User: Which surface of this phage tail protein from Pseudomonas sp. PA15(2017) does the 65-residue minibinder cover?

Target: MISIKLSPFRGDQPAPSVSTNGFALTINGEVFDFSPLQDGQALPATAVNSEWFTDEITRAGDTLFVTLRLPYGLNPSDAVAFPDPIRVTKAGTVKLPLDAGPDLAELPWPVDGEEAP

Starting binder: SNSYYSESTLEAFAAVAKKTPKLKKAGRKFFERMTGRELSDAEVERLIEEDPKKFLDYLDELRRQ

The two are predicted to dock like this:
Amino acid sequence: MISIKLSPFRGDQPAPSVSTNGFALTINGEVFDFSPLQDGQALPATAVNSEWFTDEITRAGDTLFVTLRLPYGLNPSDAVAFPDPIRVTKAGTVKLPLDAGPDLAELPWPVDGEEAP
Amino acid sequence: SNSYYSESTLEAFAAVAKKTPKLKKAGRKFFERMTGRELSDAEVERLIEEDPKKFLDYLDELRRQ
Repeated sequence: MISIKLSPFRGDQPAPSVSTNGFALTINGEVFDFSPLQDGQALPATAVNSEWFTDEITRAGDTLFVTLRLPYGLNPSDAVAFPDPIRVTKAGTVKLPLDAGPDLAELPWPVDGEEAP
Repeated sequence: SNSYYSESTLEAFAAVAKKTPKLKKAGRKFFERMTGRELSDAEVERLIEEDPKKFLDYLDELRRQ
């Protein structure tokens, strides 16, 4: 299992693409394989050549603990500003909390049609 | 530079670095610069295992830039 804590920061970049396989994480297409990290071991975030990792990467039992930075824009929702940890038990894409796009509620009609009234 | 990493941390870092392509690529760049010659993949992995602290200090310095 991987426990992913999210550390919000103010930034204009998009949230990273994150996927997992076992104790490996792929972030924006770059693979980070923590399978050699044994129970009770830890790595400082500086040991990982990626700005997405912050705080120690630790292994306790069958759980890998990582903290990833999460960018937020103006007026973030509670889900993005105060994100809960994500528990990952299956290989695949990790769904991160995301805010909606531009303020669609202020538009007079649907934005997905070219011929909206 | 900071040199207070435990032996357990340096061991774990070397093992993770050998399995992480981005870290292995950075290690190749660092160790080729230090030795002044091209290195095979096996030589890069050996140097990571033999001197993980130097490599980790290099990564720490890059992160500060």

Reply: It covers strands, loops and a short helix, roughly from target Glu30 to Ser50. Nonpolar Phe32, Phe34, Pro36, Leu43 and Ala47 lie among polar residues such as Gln41 and Asn49. All structures and outcomes here are computed predictions, untested by experiment.

User: What do the binder edits Ala15Trp, Val16Phe and Leu56Val do?

Reply: In helix 1, Ala15 touches target Pro36, and Val16 touches Phe34, Pro36 and Leu43; in helix 4, Leu56 meets target Ala47. The modelled interface deteriorates sharply, leaving no reliable placement. The aromatic rings may be too bulky, though no edit is isolated.

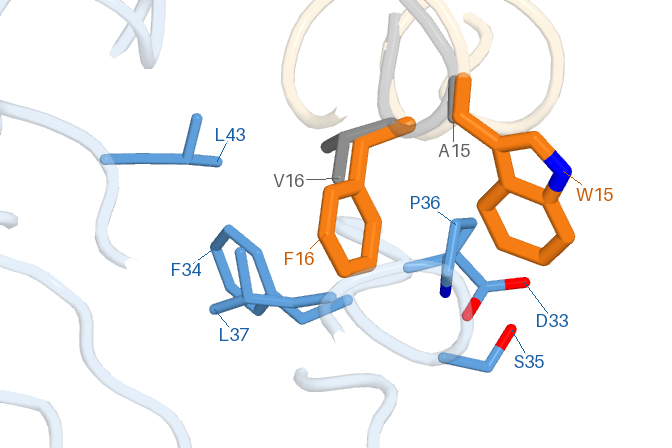
Val16Phe and Ala15Trp overlaid on the earlier pose, with old side chains gray, new ones orange and target residues, including Phe34 and Pro36, blue. These views use one predicted model apiece and draw its polar contacts as dashes; some don't hold up in repeat predictions, and the text doesn't count them.

User: And Phe13Glu?

Reply: Phe13, in helix 1, rests against target Ala47. This design's modelled interface deteriorates badly, and its position becomes uncertain. Burying a carboxylate against nonpolar surface is probably costly.

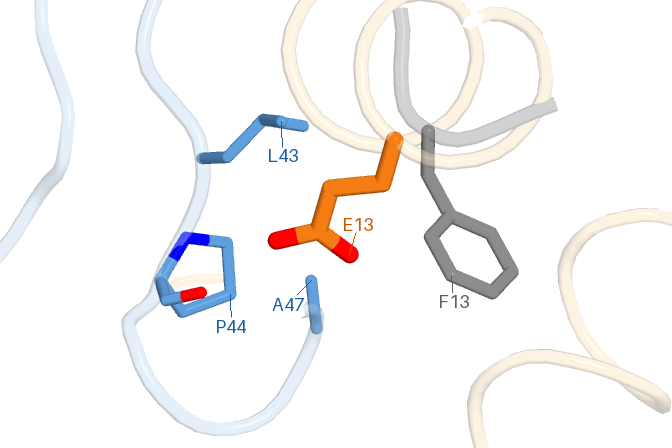
Phe13Glu overlaid on the earlier pose, near target Leu43, Pro44 and Ala47.

User: What about Arg63Ala?

Reply: From helix 4, Arg63 touches target Thr46 and hydrogen-bonds to the backbone of Ala45, Ser50 and Phe53. The modelled interface improves, making this design the incumbent. Ala63 keeps only the Thr46 contact, while binder Leu59 gains target Ala47. A small side chain may let the helix settle better, outweighing the lost bonds.

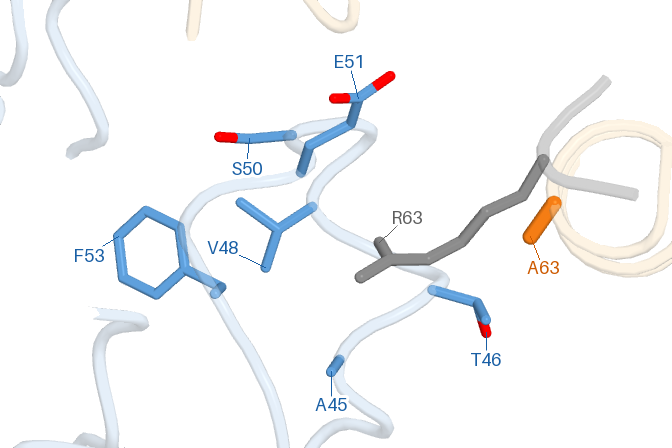
Arg63Ala beside target Ala45, Thr46, Ser50 and Phe53.

User: How do Thr20Ile, Leu23Ile and Leu62Lys fare together?

Reply: Loop residue Thr20 touches target Phe32 and bonds to Asp33's backbone. Leu23, in helix 2, meets target Val48; Leu62, in helix 4, has no consistent partner. The modelled interface improves, and all three join the incumbent. Ile20 lies against target Phe32, Asp33 and Phe34, Ile23 keeps Val48, and Lys62 hydrogen-bonds to Asn49. Added nonpolar contact and the new bond could both help, but their shares are unknown.

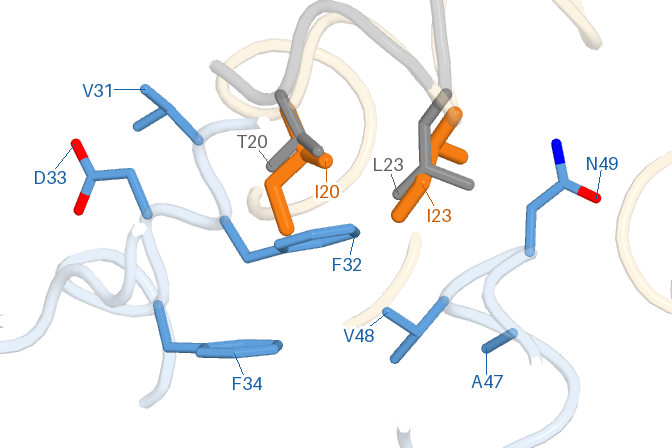
Thr20Ile and Leu23Ile beside target Phe32, Phe34 and Val48.

User: What happens with Thr9Ala?

Reply: Thr9, in helix 1, grazes target Ala42, Leu43 and Pro44. The modelled interface deteriorates greatly. Ala9 no longer reaches Pro44; binder Leu56 also loses Pro44, and Lys62 its bond to target Asn49. Threonine may help position the whole binder.

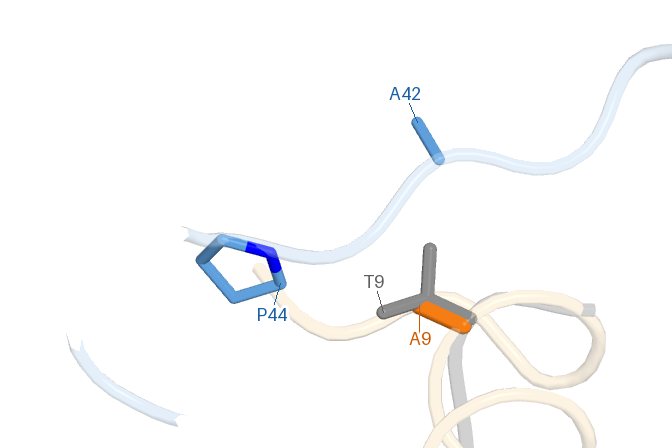
Thr9Ala beside target Ala42 and Pro44.

User: And Ala15Val?

Reply: In the incumbent, Ala15 only brushes target Pro36. With valine, the modelled interface deteriorates markedly. Val15 sits against Pro36 and binder Lys19 gains a hydrogen bond to target Ser35, so the contacts do not explain the result.

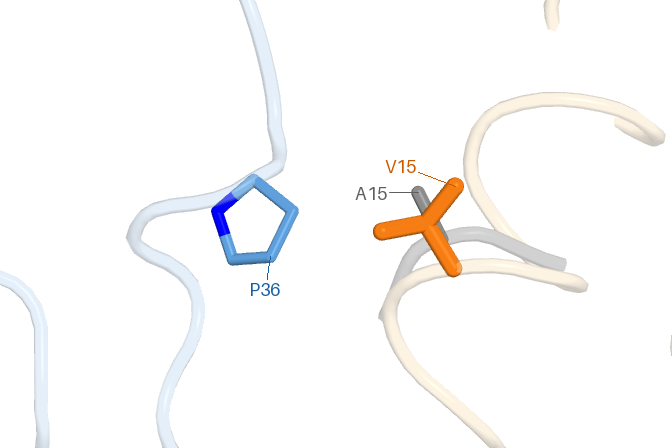
Ala15Val beside target Pro36.

User: What does Leu59Arg do?

Reply: Leu59, in helix 4, leans on target Ala47 and Asn49. The modelled interface deteriorates severely, with no dependable binding arrangement. A long, charged side chain probably fits poorly against Ala47's methyl group.

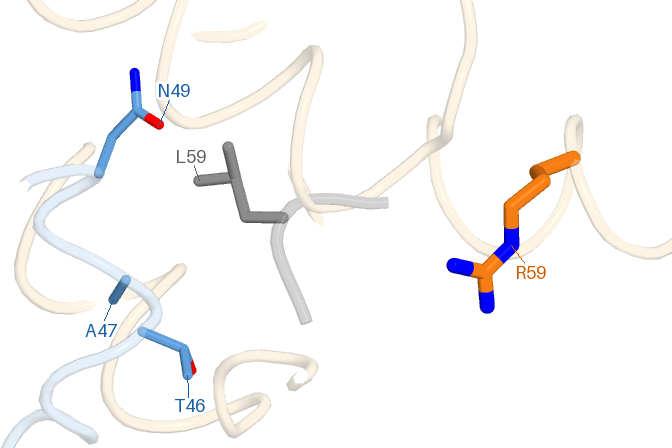
Leu59Arg overlaid on the earlier pose, near target Thr46, Ala47 and Asn49.

User: How about Ile20Ser, Ile23Leu and Gln65Ala?

Reply: Ile20 covers target Phe32 through Phe34, Ile23 meets target Val48, and terminal Gln65 has no regular contact. Together the edits make the modelled interface deteriorate steeply. Ser20 and Ala65 lack stable partners, Leu23 only skims the target, and binder Val16 and Lys22 lose target Phe34 and Phe32, respectively. Uncovering those aromatics is a plausible cause, though not isolated.

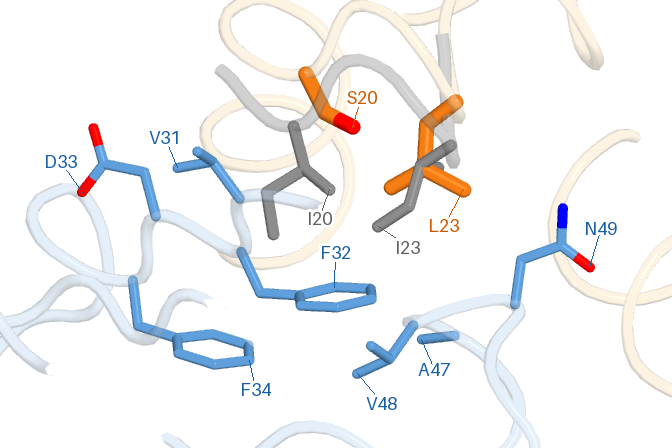
Ile20Ser and Ile23Leu beside target Phe32, Phe34 and Val48.

User: And Val16Met?

Reply: Val16 sits among target Phe34, Pro36 and Leu43. The modelled interface deteriorates substantially. Met16 keeps those partners, but binder Ala12, Lys19 and Ile20 lose target Gln41, Pro36 and Phe34, respectively. The longer side chain may push its neighbours away.

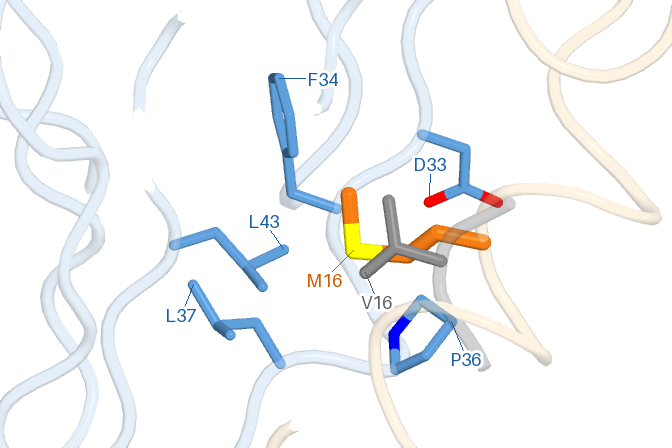
Val16Met beside target Phe34, Pro36 and Leu43.

User: What of Val16Leu, Ala26Val and Asp60Glu?

Reply: Val16 occupies that same patch, Ala26 in helix 2 grazes target Asn49, and Asp60 in helix 4 hydrogen-bonds to target Thr46. Here the modelled interface deteriorates heavily. Leu16 and Val26 keep their partners, Glu60 merely brushes Thr46, and binder Ile20 loses target Asp33 and Phe34. Crowding at position 16 would fit, though the other edits may contribute.

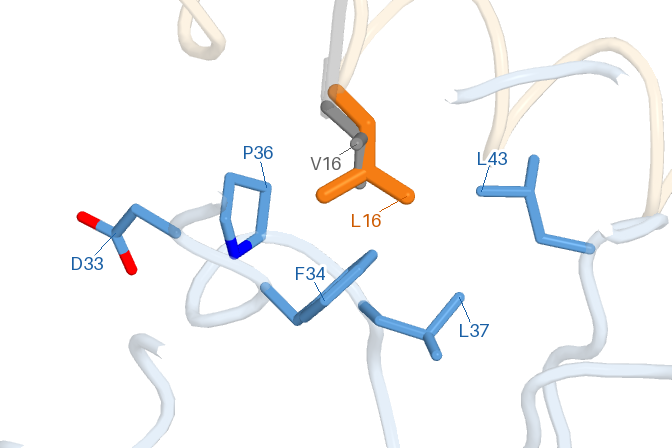
Val16Leu beside target Phe34, Pro36 and Leu43.

User: What happens with Phe13Met?

Reply: Phe13 rests on target Ala47. The modelled interface improves, and Met13 enters the incumbent. It reaches both Leu43 and Ala47; binder Ala12 gains target Leu43, Ile23 gains Ala47, and Thr9 bonds to Ala42's backbone. Binder Tyr5 loses target Pro44, and Asp60 its bond to Thr46. Flexible yet nonpolar, methionine probably fits this surface better than a rigid ring or charged glutamate.

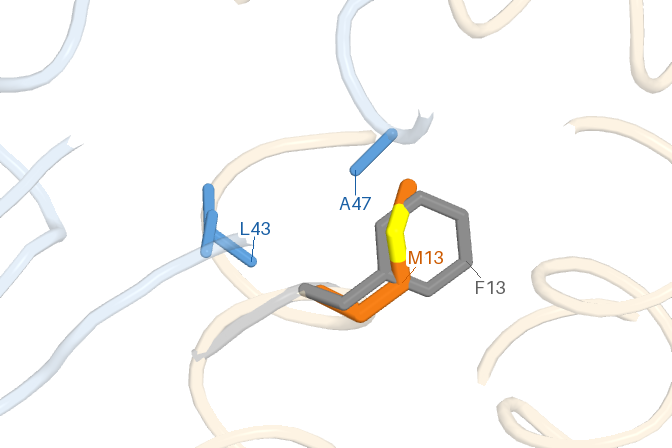
Phe13Met beside target Leu43 and Ala47.

User: And Ser8Leu?

Reply: Ser8, in helix 1, hydrogen-bonds through its own backbone to target Gln41. The modelled interface deteriorates drastically, and the binder cannot be placed reliably. Such a close backbone approach may leave little room for leucine.

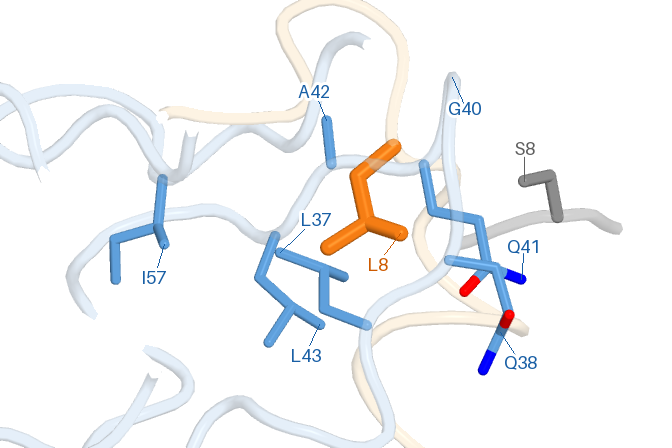
Ser8Leu overlaid on the earlier pose, near target Leu37, Gln38 and Gln41.

User: What about Ser8Tyr?

Reply: This replaces the same serine beside target Gln41. Again the modelled interface deteriorates sharply, without a trustworthy placement. Tyrosine retains a hydroxyl, so bulk seems the shared problem.

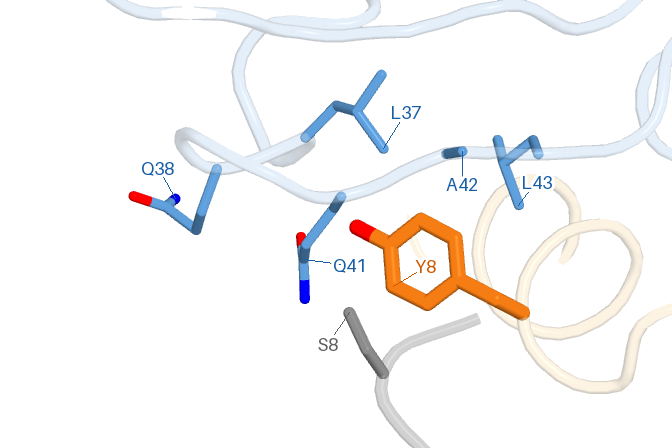
Ser8Tyr overlaid on the earlier pose, near target Gln41, Ala42 and Leu43.

User: How do Thr9Met, Val16Ile and Asp60Ser fare?

Reply: Thr9 bonds to target Ala42's backbone, Val16 meets Phe34, Pro36 and Leu43, and Asp60 now grazes Thr46. The modelled interface deteriorates greatly, leaving the arrangement unresolved. Losing threonine's hydroxyl or enlarging position 16 could be responsible; this design cannot separate the edits.

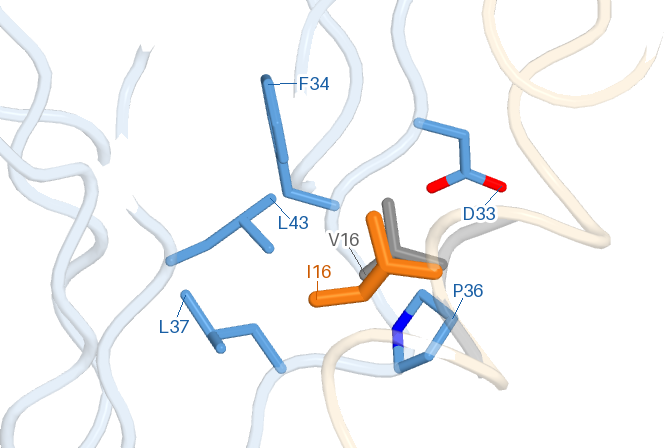
Val16Ile beside target Phe34, Pro36 and Leu43.

User: And Ile20Met?

Reply: Ile20 spans target Phe32, Asp33 and Phe34. With methionine, the modelled interface deteriorates badly. Those contacts persist, but binder Ser8, Met13 and Val16 lose their links to target Gln41, Leu43 and Phe34, respectively. Isoleucine's compact, branched nonpolar shape may help keep helix 1 seated.

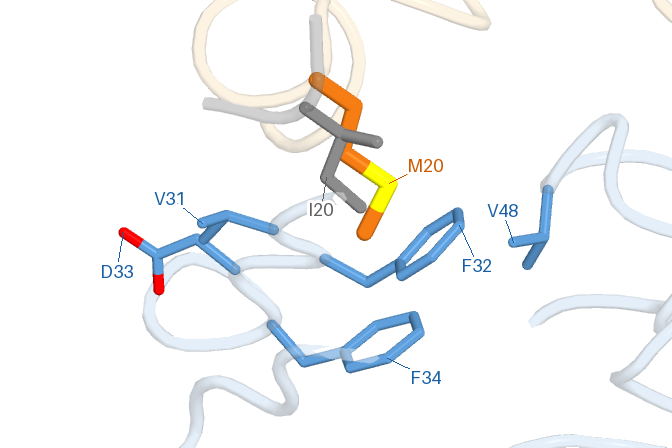
Ile20Met beside target Phe32, Asp33 and Phe34.

User: What do Thr9Ile, Ile20Arg and Asp60Leu do?

Reply: Thr9 bonds to target Ala42, Ile20 covers Phe32 through Phe34, and Asp60 skims Thr46. The modelled interface deteriorates severely, and no credible placement emerges. A lost hydrogen bond and a charge on the aromatic patch are possible causes, neither isolated.

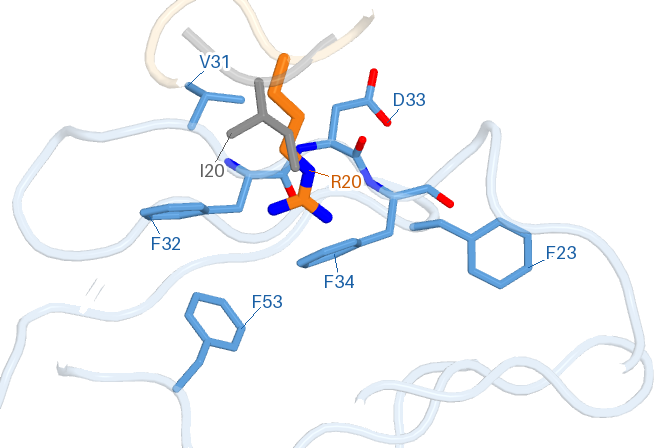
Ile20Arg overlaid on the earlier pose, near target Phe32, Asp33 and Phe34.

User: Which design is best overall?

Reply: The incumbent, carrying Phe13Met, Thr20Ile, Leu23Ile, Leu62Lys and Arg63Ala. Its modelled interface is confidently predicted and improves greatly on the start.

Final binder: SNSYYSESTLEAMAAVAKKIPKIKKAGRKFFERMTGRELSDAEVERLIEEDPKKFLDYLDEKARQ

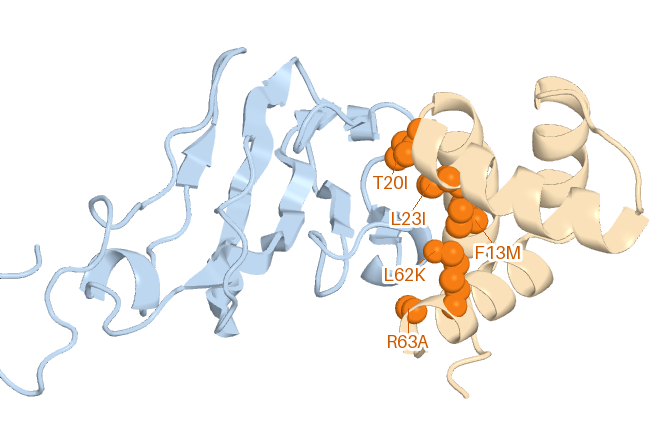
The final complex, with the target pale blue, the binder pale orange and side chains differing from the start as orange spheres.

User: What does this target want from a binder?

Reply: The predictions favor closely fitted nonpolar side chains: binder Met13 on target Leu43 and Ala47, Val16 among Phe34, Pro36 and Leu43, Ile20 across Phe32 and Phe34, and Ile23 and Leu59 around Ala47.

Around these, they favor small binder residues at 8, 15 and 63, and Thr9 bonding to target Ala42's backbone. Binder Lys22 forms a salt bridge with target Glu30, and Lys62 bonds to Asn49, though neither is tested alone.

They disfavor extra bulk at binder positions 8, 15 and 16, glutamate at 13, arginine at 59, and replacing Thr9 or Ile20. Even an edit that keeps its own contacts can cost its neighbours theirs.